# Substitutions in an antibody Fv against a Polaromonas ferredoxin

The target was the ferredoxin subunit of a non-heme iron oxygenase from Polaromonas: MNNDWIKAAEVSEVESDGTFGVELGGQEICLYKLDDGIYATDGKCTHGDAYLAQGFIVEGSLIECPLHEGTFDIKTGAPTGAPCSVALKCHKVKVTDGVIYIHLDR

The starting binder was an antibody Fv: VH: QVQLVQSGAEVKKPGASVKVSCKASGYTSDFYFMHWVRQAPGQGLEWMGEISLNNGETNYNEKFKSRVTMTRDTSTSTVYMELSSLRSEDTAVYYCARSKRYTYIDLWGQGTTVTVSS VL: DIQMTQSPSSLSASVGDRVTITCRASQGIARLLAWYQQKPGKAPKLLIYSASRLKTGVPSRFSGSGSGTDFTFTISSLQPEDIATYYCQQYLFKPWTFGQGTKLEIK

Backbone model:
């Protein structure tokens, strides 16, 4: 099968300035609702065994790891605060009829 | 507005089983977890376990693992908790509760009183 | 299992008073702590998550702070409708565990 868009959540289920953790195909994913749209990254912090859905969105566009307080840019995955140094993988997002889809490479 | 509506009160004898239901109204996603939390009379809250609405995977508190079974019926948006080999100390109010993955409980059912008496 | 210890077990205060409840975890739980309010005969209700974040619709007189092992819940000006039992709960480790509760009474 070619690359498919997979339903991750409904837009209404993600709070503004909030996160939503899902597991899709055995992969941990974190969704984010920012002022300008819906974003997705891998759900685990690259620094250690922590889940970003448990973290805070800070400064409108950064995700703070719940256990280590390092930060990443949600839109790019780039580490933006120590101790985080390895980028998050970002996933493409499409919203259709109030439903969030993400694109998983196979 | 989502509500969790539980089945009615139960009276059981020691050694019996009880099955409590919890139905979500307005439920829109299979990515939530449903938890069961009990409260004995005059006591605090005790987490019994959880079930993934996505895939039905369960995670039980070891204290109850040999006696508890949690199941789901996706067609009716209902989860069930069955507790077997009831004892008088199982007398409690049993709550279903909802969370997103890896987060706190954001919604509670009204509770179901289970009374175990000889 | 993580033991959660609340203090005090009960307290009585006057309308308008500042009320403080503490919660201690037996090991570090970062900021993964919630506070619930339970009125007599009712299900618990979420007030605060992530130690300090107010759930939408919760009055601003409620607040929380702390990280690691020591957490504080505060009502800045006690109101009559705040009569309840309050529970802290850690959600970092399974099994999830609650404090034993703090019963709050007016007068």
């Amino acid at each position: 099968m070619n690359n498919d868009w997979i339903k991750a959540a409904e837009v209404s289920e993600v709070e503004s300035d909030g996160t939503f953790g899902v597991e899709l195909g055995g992969q941990e994913i974190c969704l984010y609702k920012l002022d300008d749209g819906i974003y997705a990254t891998d759900g685990k912090c690259t620094h250690g065994d922590a889940y970003l859905a448990q973290g805070f969105i800070v400064e409108g566009s950064l995700i703070e790891c719940p256990l280590h307080e390092g930060t990443f840019d949600i839109k790019t995955g780039a580490p933006t605060g120590a101790p985080c140094s390895v980028a998050l993988k970002c996933h493409k997002v499409k919203v259709t009829d109030g439903v969030i889809y993400i694109h998983l490479d196979r | 507005q989502v509500q969790l509506v539980q089945s009615g009160a139960e009276v059981k004898k020691p050694g019996a089983s009880v099955k409590v239901s919890c139905k979500a109204s307005g439920y829109t996603s299979d990515f939530y977890f449903m938890h069961w939390v009990r409260q004995a009379p005059g006591q605090g809250l005790e987490w019994m376990g959880e079930i993934s609405l996505n895939n039905g995977e369960t995670n039980y508190n070891e204290k109850f693992k040999s006696r508890v079974t949690m199941t789901r019926d996706t067609s009716t948006s209902t989860v069930y908790m069955e507790l077997s080999s009831l004892r008088s100390e199982d007398t409690a109010v049993y709550y279903c509760a909802r969370s997103k993955r890896y987060t706190y409980i954001d919604l509670w059912g009204q509770g179901t009183t289970v009374t175990v008496s000889s | 299992d993580i033991q959660m210890t609340q203090s005090p077990s009960s307290l009585s205060a006057s309308v308008g008073d500042r009320v403080t409840i503490t919660c201690r975890a037996s090991q570090g739980i970062a900021r993964l702590l919630a506070w619930y309010q339970q009125k007599p005969g009712k299900a618990p209700k979420l007030l605060i998550y992530s130690a300090s974040r107010l759930k939408t619709g919760v009055p601003s007189r409620f607040s929380g702070s702390g990280s690691g092992t020591d957490f504080t819940f505060t009502i800045s000006s006690l109101q009559p409708e705040d009569i309840a039992t309050y529970y802290c709960q850690q959600y970092l480790f399974k099994p999830w565990t609650f404090g034993q509760g703090t019963k709050l009474e007016i007068k």

Nothing here was measured: structures and binding effects alike were predicted by computation. Numbering is sequential along each chain; binder residues carry VH or VL, and unprefixed residues belong to the target.

The site combined exposed hydrophobic side chains with many glutamates. In the starting model, VH lay against the strand from Phe20 to Leu24, with CDR-H3 also reaching Glu13, Glu28, Tyr51 and Gln54. VL shared Gln54 and covered Phe56, Glu64 and the loop residue Leu67.

## 1. VH Phe31→Gln and VH Arg101→Leu

Together, VH Phe31→Gln and VH Arg101→Leu gave a predicted gain and became the working design. In CDR-H1, the glutamine kept the packing against Phe20 and Val22, gave up Ala8 and Leu24, and hydrogen-bonded to the Glu23 backbone. In CDR-H3, the leucine stayed on Gly21 and Val22 without the arginine's salt bridges to Glu23 and Glu28. VL Thr56 also gained a hydrogen bond to Glu15. Compact packing and a backbone hydrogen bond may suit this strand, though neither substitution was tested alone.

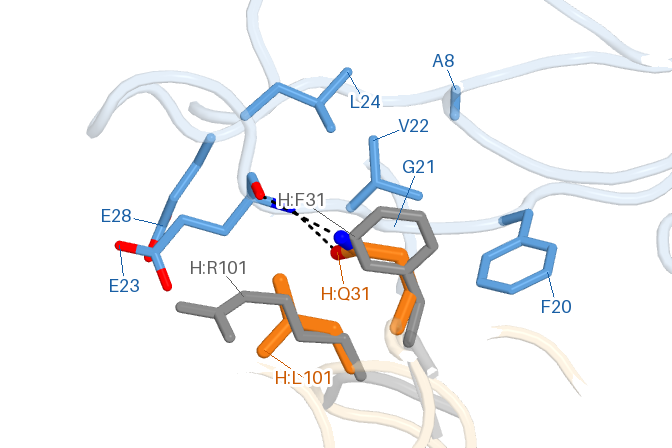
VH Phe31→Gln and VH Arg101→Leu beside Phe20 through Leu24 and Glu28, with old side chains gray, new ones orange and target residues blue. In every panel, a dashed line is a polar contact in that particular model; the text follows the consensus of the predictions, so the two can differ.

## 2. VH Gln31→Trp and VH Lys100→Tyr

The variant with VH Gln31→Trp and VH Lys100→Tyr scored below the working design. The tryptophan lay on Glu23 and Leu24 instead of Phe20 and Val22, without the backbone hydrogen bond. The tyrosine kept the lysine's Phe20 contact and bonded to Glu13, though no longer to its backbone. VH Tyr32 lost both Glu13 and Phe20, suggesting that the added bulk disturbed this patch.

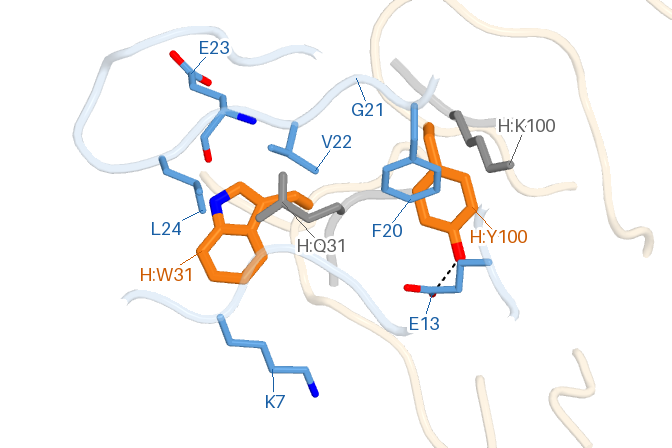
VH Gln31→Trp and VH Lys100→Tyr with Glu13 and Phe20 through Leu24.

## 3. VL Ser50→Thr

VL Ser50→Thr left the prediction essentially unchanged and was not kept. Both side chains rested against Phe56 from CDR-L2, so the extra methyl group apparently added little.

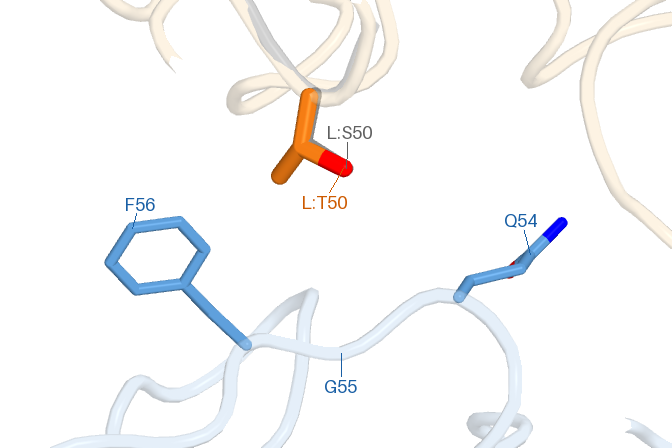
VL Ser50→Thr beside Gln54, Gly55 and Phe56.

## 4. VH Tyr102→Asp

VH Tyr102→Asp, in CDR-H3, produced a large predicted loss. The tyrosine had hydrogen-bonded to Glu28 and packed against Glu28, Tyr51 and Gln54. Aspartate retained only the packing and backbone hydrogen bond with Gln54. Elsewhere, VH Leu101 lost Val22 and VH Asn54 gained a hydrogen bond to Glu23. The likely costs were lost packing and a carboxylate placed near Glu28.

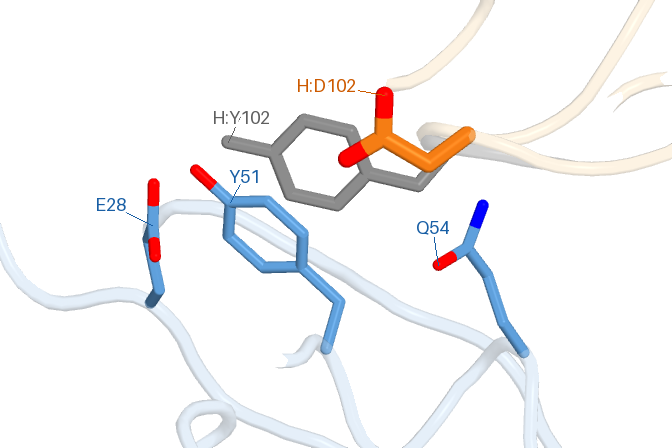
VH Tyr102→Asp among Glu28, Tyr51 and Gln54.

## 5. VH Asn54→Ser, VH Lys100→Phe and VL Arg53→Asp

Combining VH Asn54→Ser, VH Lys100→Phe and VL Arg53→Asp was expected to hurt badly. The original residues had hydrogen-bonded to the backbones of Glu23, Glu13 and Ile57, respectively, with the lysine also against Phe20 and the arginine against Phe56. The variant could not be placed reliably on the target, so there were no new contacts to explain the loss.

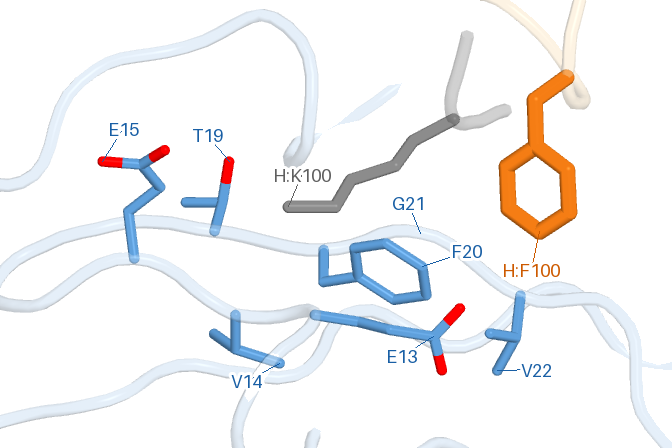
VH Lys100→Phe with Glu13, Glu15 and Phe20.

## 6. VH Asn54→Tyr, VH Leu101→Met and VL Arg31→Met

With VH Asn54→Tyr, VH Leu101→Met and VL Arg31→Met, the Fv scored far below the working design. In CDR-H2, the tyrosine replaced a hydrogen bond to the Glu23 backbone with packing. VH Met101 also reached Glu23, while VH Tyr102 stopped packing against Glu28. In CDR-L1, VL Met31 kept Phe56 but lost the salt bridge to Glu64. Trading polar bonds for nonpolar contact plausibly suited this acidic surface poorly.

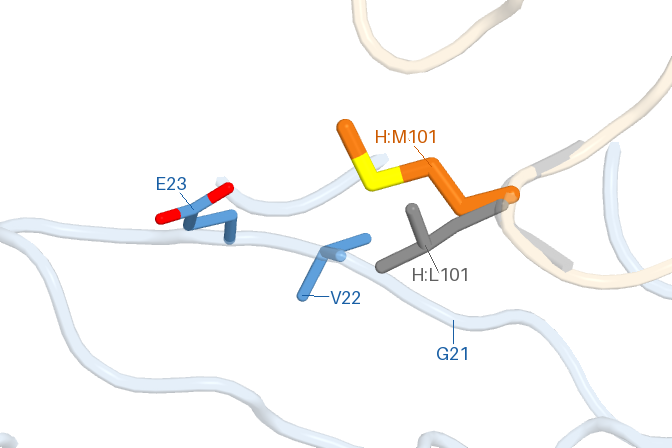
VH Leu101→Met beside Gly21, Val22 and Glu23.

## 7. VH Leu101→His and VL Arg31→Ala

Pairing VH Leu101→His with VL Arg31→Ala led to a predicted loss. The histidine held Gly21 but not Val22, and the alanine touched Phe56 but could not pair with Glu64. Either missing interaction could have been responsible.

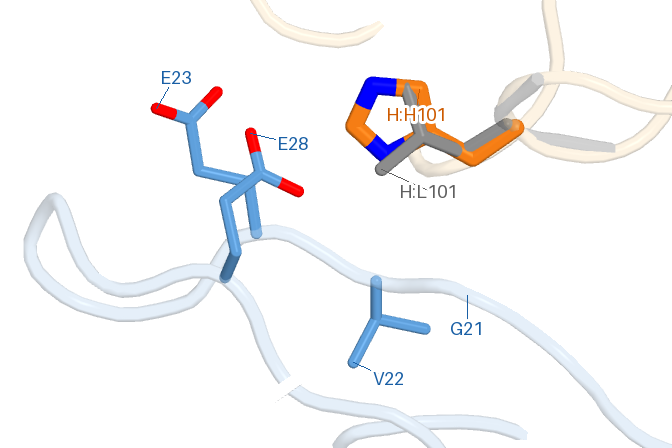
VH Leu101→His with Gly21, Val22, Glu23 and Glu28.

## 8. VH Ser29→Asp

On its own, VH Ser29→Asp was expected to hurt. This CDR-H1 serine only grazed Ala8 and Glu13, and aspartate added equally faint contacts with Ala9 and Glu10. No firm contact was lost, so repulsion from Glu10 and Glu13 seemed the likeliest cause.

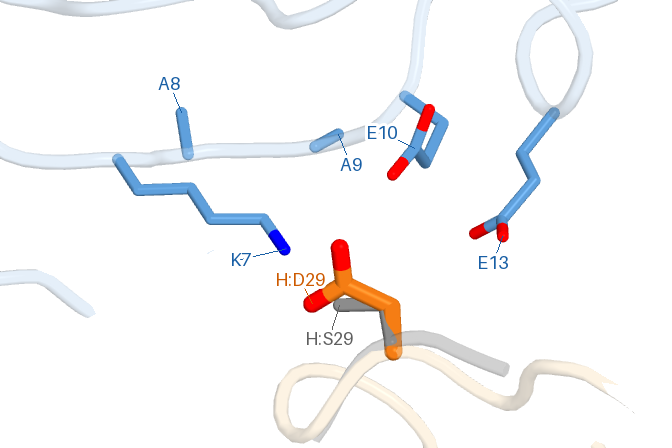
VH Ser29→Asp near Ala8, Ala9, Glu10 and Glu13.

## 9. VH Leu101→Phe and VL Leu92→Ile

VH Leu101→Phe with VL Leu92→Ile scored below the working design. The phenylalanine extended from Gly21 and Val22 onto Glu23 and, as in the methionine variant, VH Tyr102 lost its packing against Glu28. In CDR-L3, the isoleucine only brushed Leu67, where leucine had fitted closely. Both substitutions preserved hydrophobicity, so shape was probably the issue.

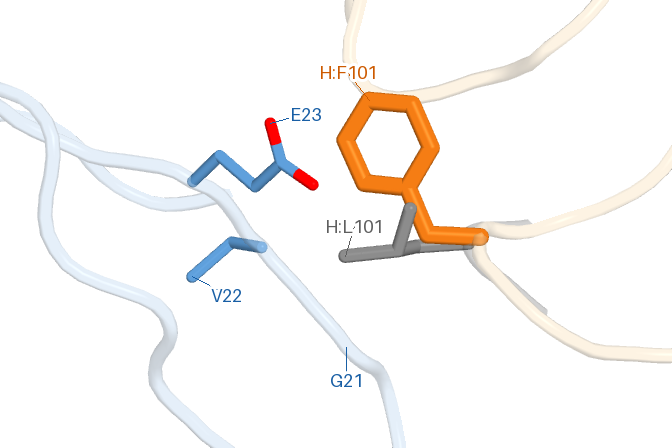
VH Leu101→Phe beside Gly21, Val22 and Glu23.

## 10. VH Thr28→Tyr, VH Leu101→Tyr and VL Ser50→Trp

Introducing VH Thr28→Tyr, VH Leu101→Tyr and VL Ser50→Trp brought a large predicted loss. VH Tyr28 reached Glu10, whereas threonine had only skimmed Glu13, and the tryptophan covered Gly55 as well as Phe56. However, VH Tyr101 exchanged Val22 for Glu23, and VL Arg31 came off Phe56. The large rings may have displaced better contacts than they supplied.

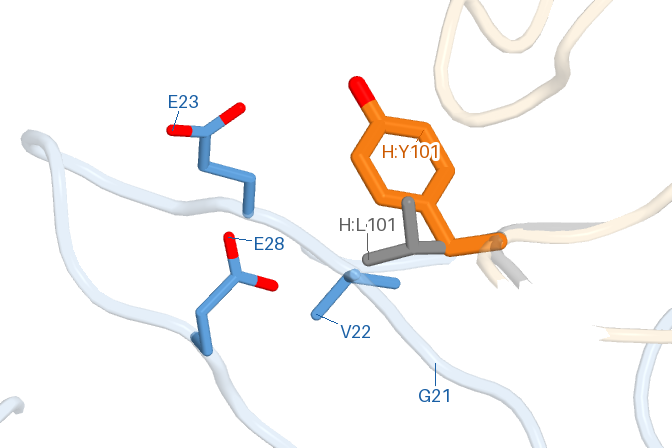
VH Leu101→Tyr with Gly21, Val22, Glu23 and Glu28.

## 11. VH Ser29→Phe, VL Tyr49→Ala and VL Arg53→Asp

The set of VH Ser29→Phe, VL Tyr49→Ala and VL Arg53→Asp was expected to hurt. None of the new residues held a consistent target contact. The serine and the framework tyrosine had been marginal, but the arginine had engaged Phe56 and the Ile57 backbone. VL Thr56 also lost its hydrogen bond to Glu15. New contacts from VH Thr28 to Glu13 and VH Thr103 to Ala53 apparently did not compensate.

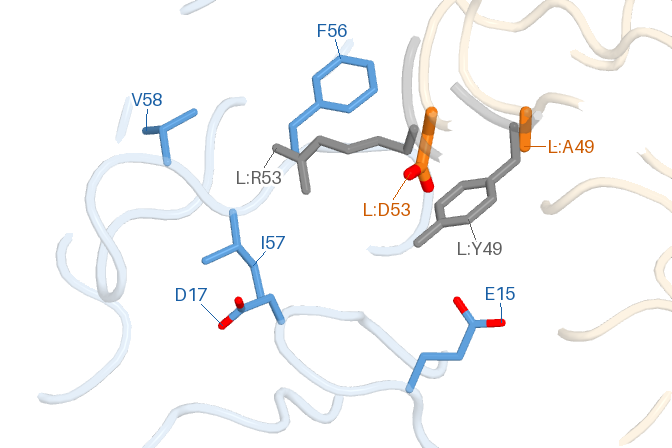
VL Arg53→Asp and VL Tyr49→Ala with Glu15, Asp17, Phe56 and Ile57.

## 12. VL Arg53→Thr

VL Arg53→Thr scored about level with the working design and was not adopted. Threonine lost the Ile57 hydrogen bond and most of the Phe56 contact. Those interactions therefore looked dispensable, and the losses in variants 5 and 11 more likely came from the aspartate or the accompanying substitutions.

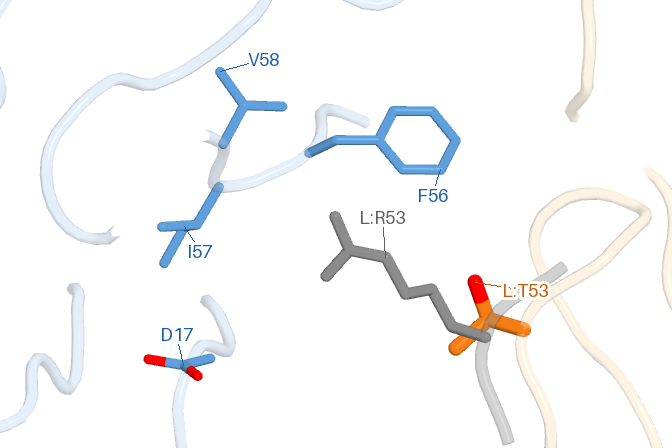
VL Arg53→Thr near Asp17, Phe56, Ile57 and Val58.

## 13. VH Tyr102→Trp, VL Leu32→Tyr and VL Tyr49→Arg

For VH Tyr102→Trp, VL Leu32→Tyr and VL Tyr49→Arg, the prediction was a loss. The tryptophan spread onto Gly21 and Val22 but gave up the Glu28 hydrogen bond and Gln54 packing. VL Tyr32 added a hydrogen bond to Gln54 and reached Pro66 and Leu67. VL Arg49 remained at the fringe of Glu15, while VL Lys55 lost its salt bridge there and VH Tyr32 its packing against Glu13. Broader packing seemingly failed to repay the lost polar bonds.

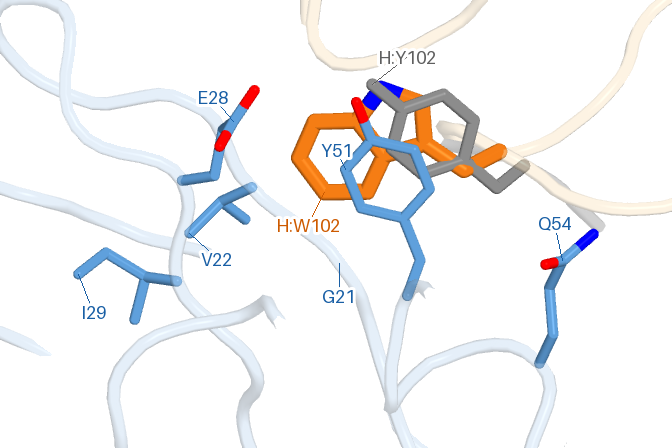
VH Tyr102→Trp among Gly21, Val22, Glu28, Tyr51 and Gln54.

## 14. VH Tyr102→Leu

VH Tyr102→Leu made no appreciable predicted difference, and the working design stood. Leucine kept the packing against Tyr51 and Gln54 and the backbone hydrogen bond, but lost Glu28, while VH Leu101 lost Val22. Aspartate had also shed Glu28 and Val22, so its penalty probably reflected its charge or the missing Tyr51 contact.

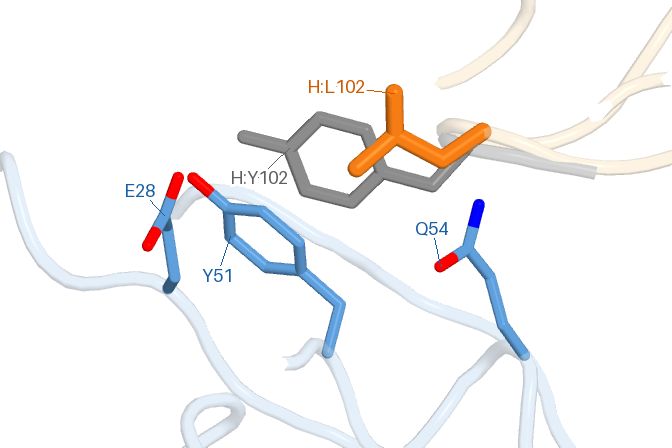
VH Tyr102→Leu with Glu28, Tyr51 and Gln54.

## 15. VH Tyr102→His

VH Tyr102→His was expected to help and was carried into the working design. Histidine reproduced the tyrosine's contacts with Glu28, Tyr51 and Gln54, hydrogen bonds included, and VH Leu101 now also lay against Glu28. The smaller polar ring may have let the loop settle better, although such similar contacts explained the gain only partly.

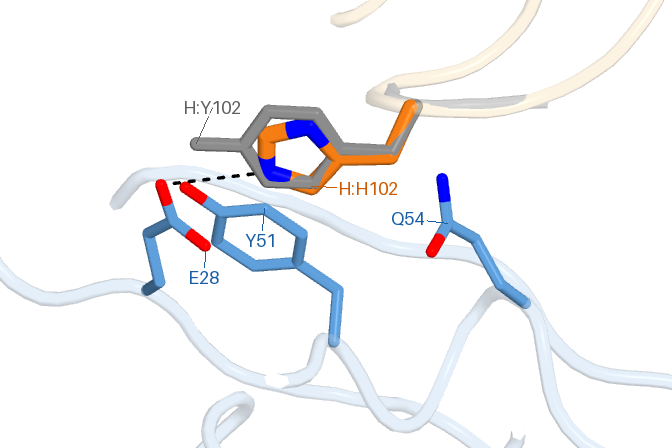
VH Tyr102→His beside Glu28, Tyr51 and Gln54.

## 16. VH Asn54→Ile, VH Thr103→Ile and VL Ser50→Gly

The variant carrying VH Asn54→Ile, VH Thr103→Ile and VL Ser50→Gly scored above the working design and replaced it. VH Ile103 leaned on Gln54, whereas threonine had met Ala53. VH Ile54 lost the hydrogen bond to the Glu23 backbone, and the glycine scarcely reached Phe56. Elsewhere, VH Ser29 gained a hydrogen bond to Glu13, and VL Arg31 a salt bridge to Glu69. The benefit may have been partly indirect and could not be assigned to one substitution.

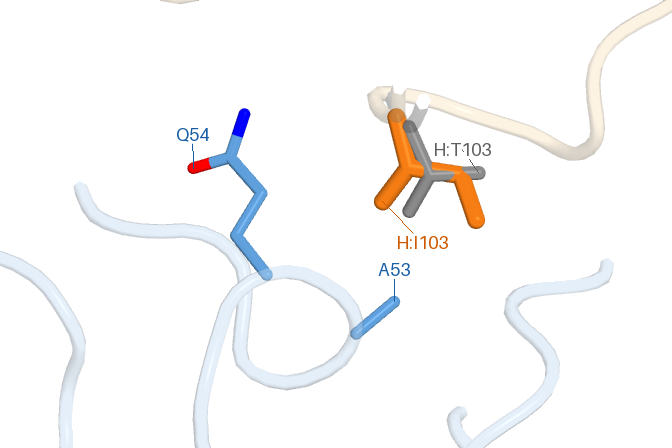
VH Thr103→Ile next to Ala53 and Gln54.

## 17. VH His102→Lys and VL Leu32→Val

VH His102→Lys together with VL Leu32→Val gave a large predicted loss. Lysine formed a salt bridge with Glu28 and kept Tyr51 and the backbone hydrogen bond, but no longer packed against Glu28 or Gln54. The valine still met Gln54. Farther away, VH Tyr27 lost its Lys7 hydrogen bond and Glu10 packing, and VL Arg31 lost Glu69. The Fv may have shifted at a cost the new charge pair could not cover.

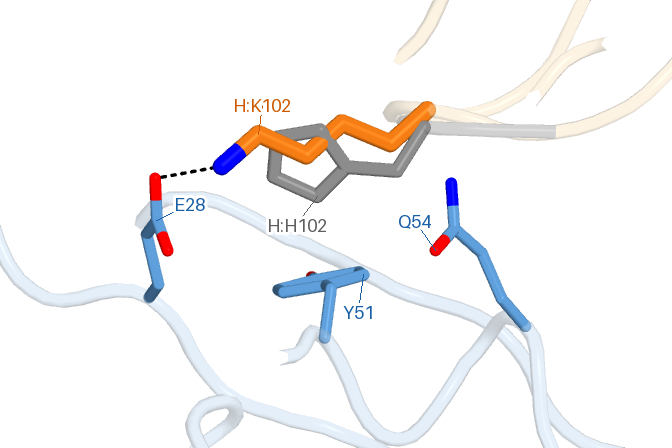
VH His102→Lys among Glu28, Tyr51 and Gln54.

## 18. VH Tyr27→Asp

VH Tyr27→Asp was predicted to be roughly neutral and was not retained. The CDR-H1 tyrosine had hydrogen-bonded to Lys7 and Glu10 and rested against the latter, whereas aspartate made no lasting contact. This patch apparently contributed little, making it an unlikely explanation for variant 17.

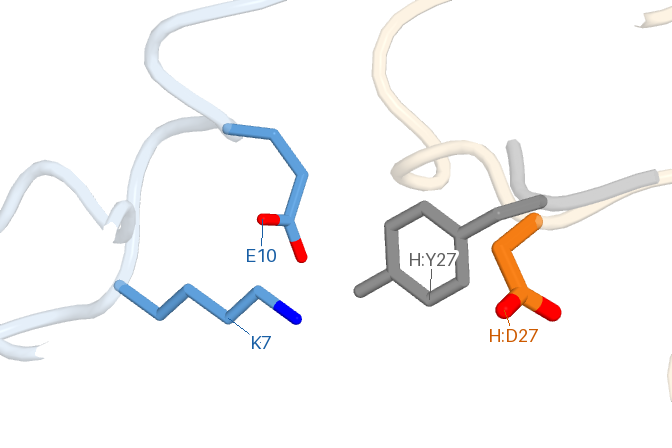
VH Tyr27→Asp with Lys7 and Glu10.

## The final design and what the target wants

The best design overall was variant 16: VH: QVQLVQSGAEVKKPGASVKVSCKASGYTSDQYFMHWVRQAPGQGLEWMGEISLINGETNYNEKFKSRVTMTRDTSTSTVYMELSSLRSEDTAVYYCARSKLHIYIDLWGQGTTVTVSS VL: DIQMTQSPSSLSASVGDRVTITCRASQGIARLLAWYQQKPGKAPKLLIYGASRLKTGVPSRFSGSGSGTDFTFTISSLQPEDIATYYCQQYLFKPWTFGQGTKLEIK

It carried VH Phe31→Gln, VH Asn54→Ile, VH Arg101→Leu, VH Tyr102→His, VH Thr103→Ile and VL Ser50→Gly. It scored far above the start, with a confidently modelled interface.

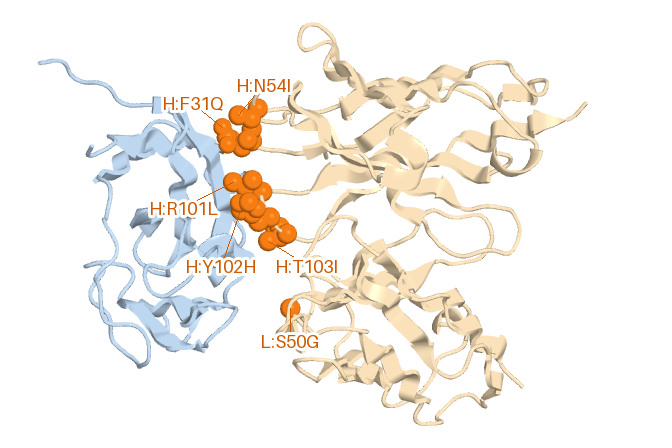
The final complex, with the target pale blue, the binder pale orange and side chains that differ from the start as orange spheres.

The predictions favored an interface centered on CDR-H3. VH position 102 did best with histidine, a compact ring that packed against Tyr51 and Gln54 and hydrogen-bonded to Glu28; this was the only gain isolated to one substitution. Leucine was preferred at VH position 101, over Gly21 and Val22, although its alternatives always came with other substitutions. VH Ile103 met Gln54, while VH Gln31, VH Tyr32 and VH Lys100 combined packing around Phe20 with hydrogen bonds.

On the VL side, the predictions favored keeping VL Arg31 against Phe56, Glu64 and Glu69, VL Lys55 beside Glu15, and a small residue at VL position 50, all on the evidence of combined substitutions. VL Arg53 and VH Tyr27 each tolerated a replacement that removed most or all of their contacts.

The clearest thing to avoid was aspartate close to the target's glutamates, at VH position 29 and especially VH position 102. Variants that introduced large aromatic side chains also consistently scored lower, even when they added contacts.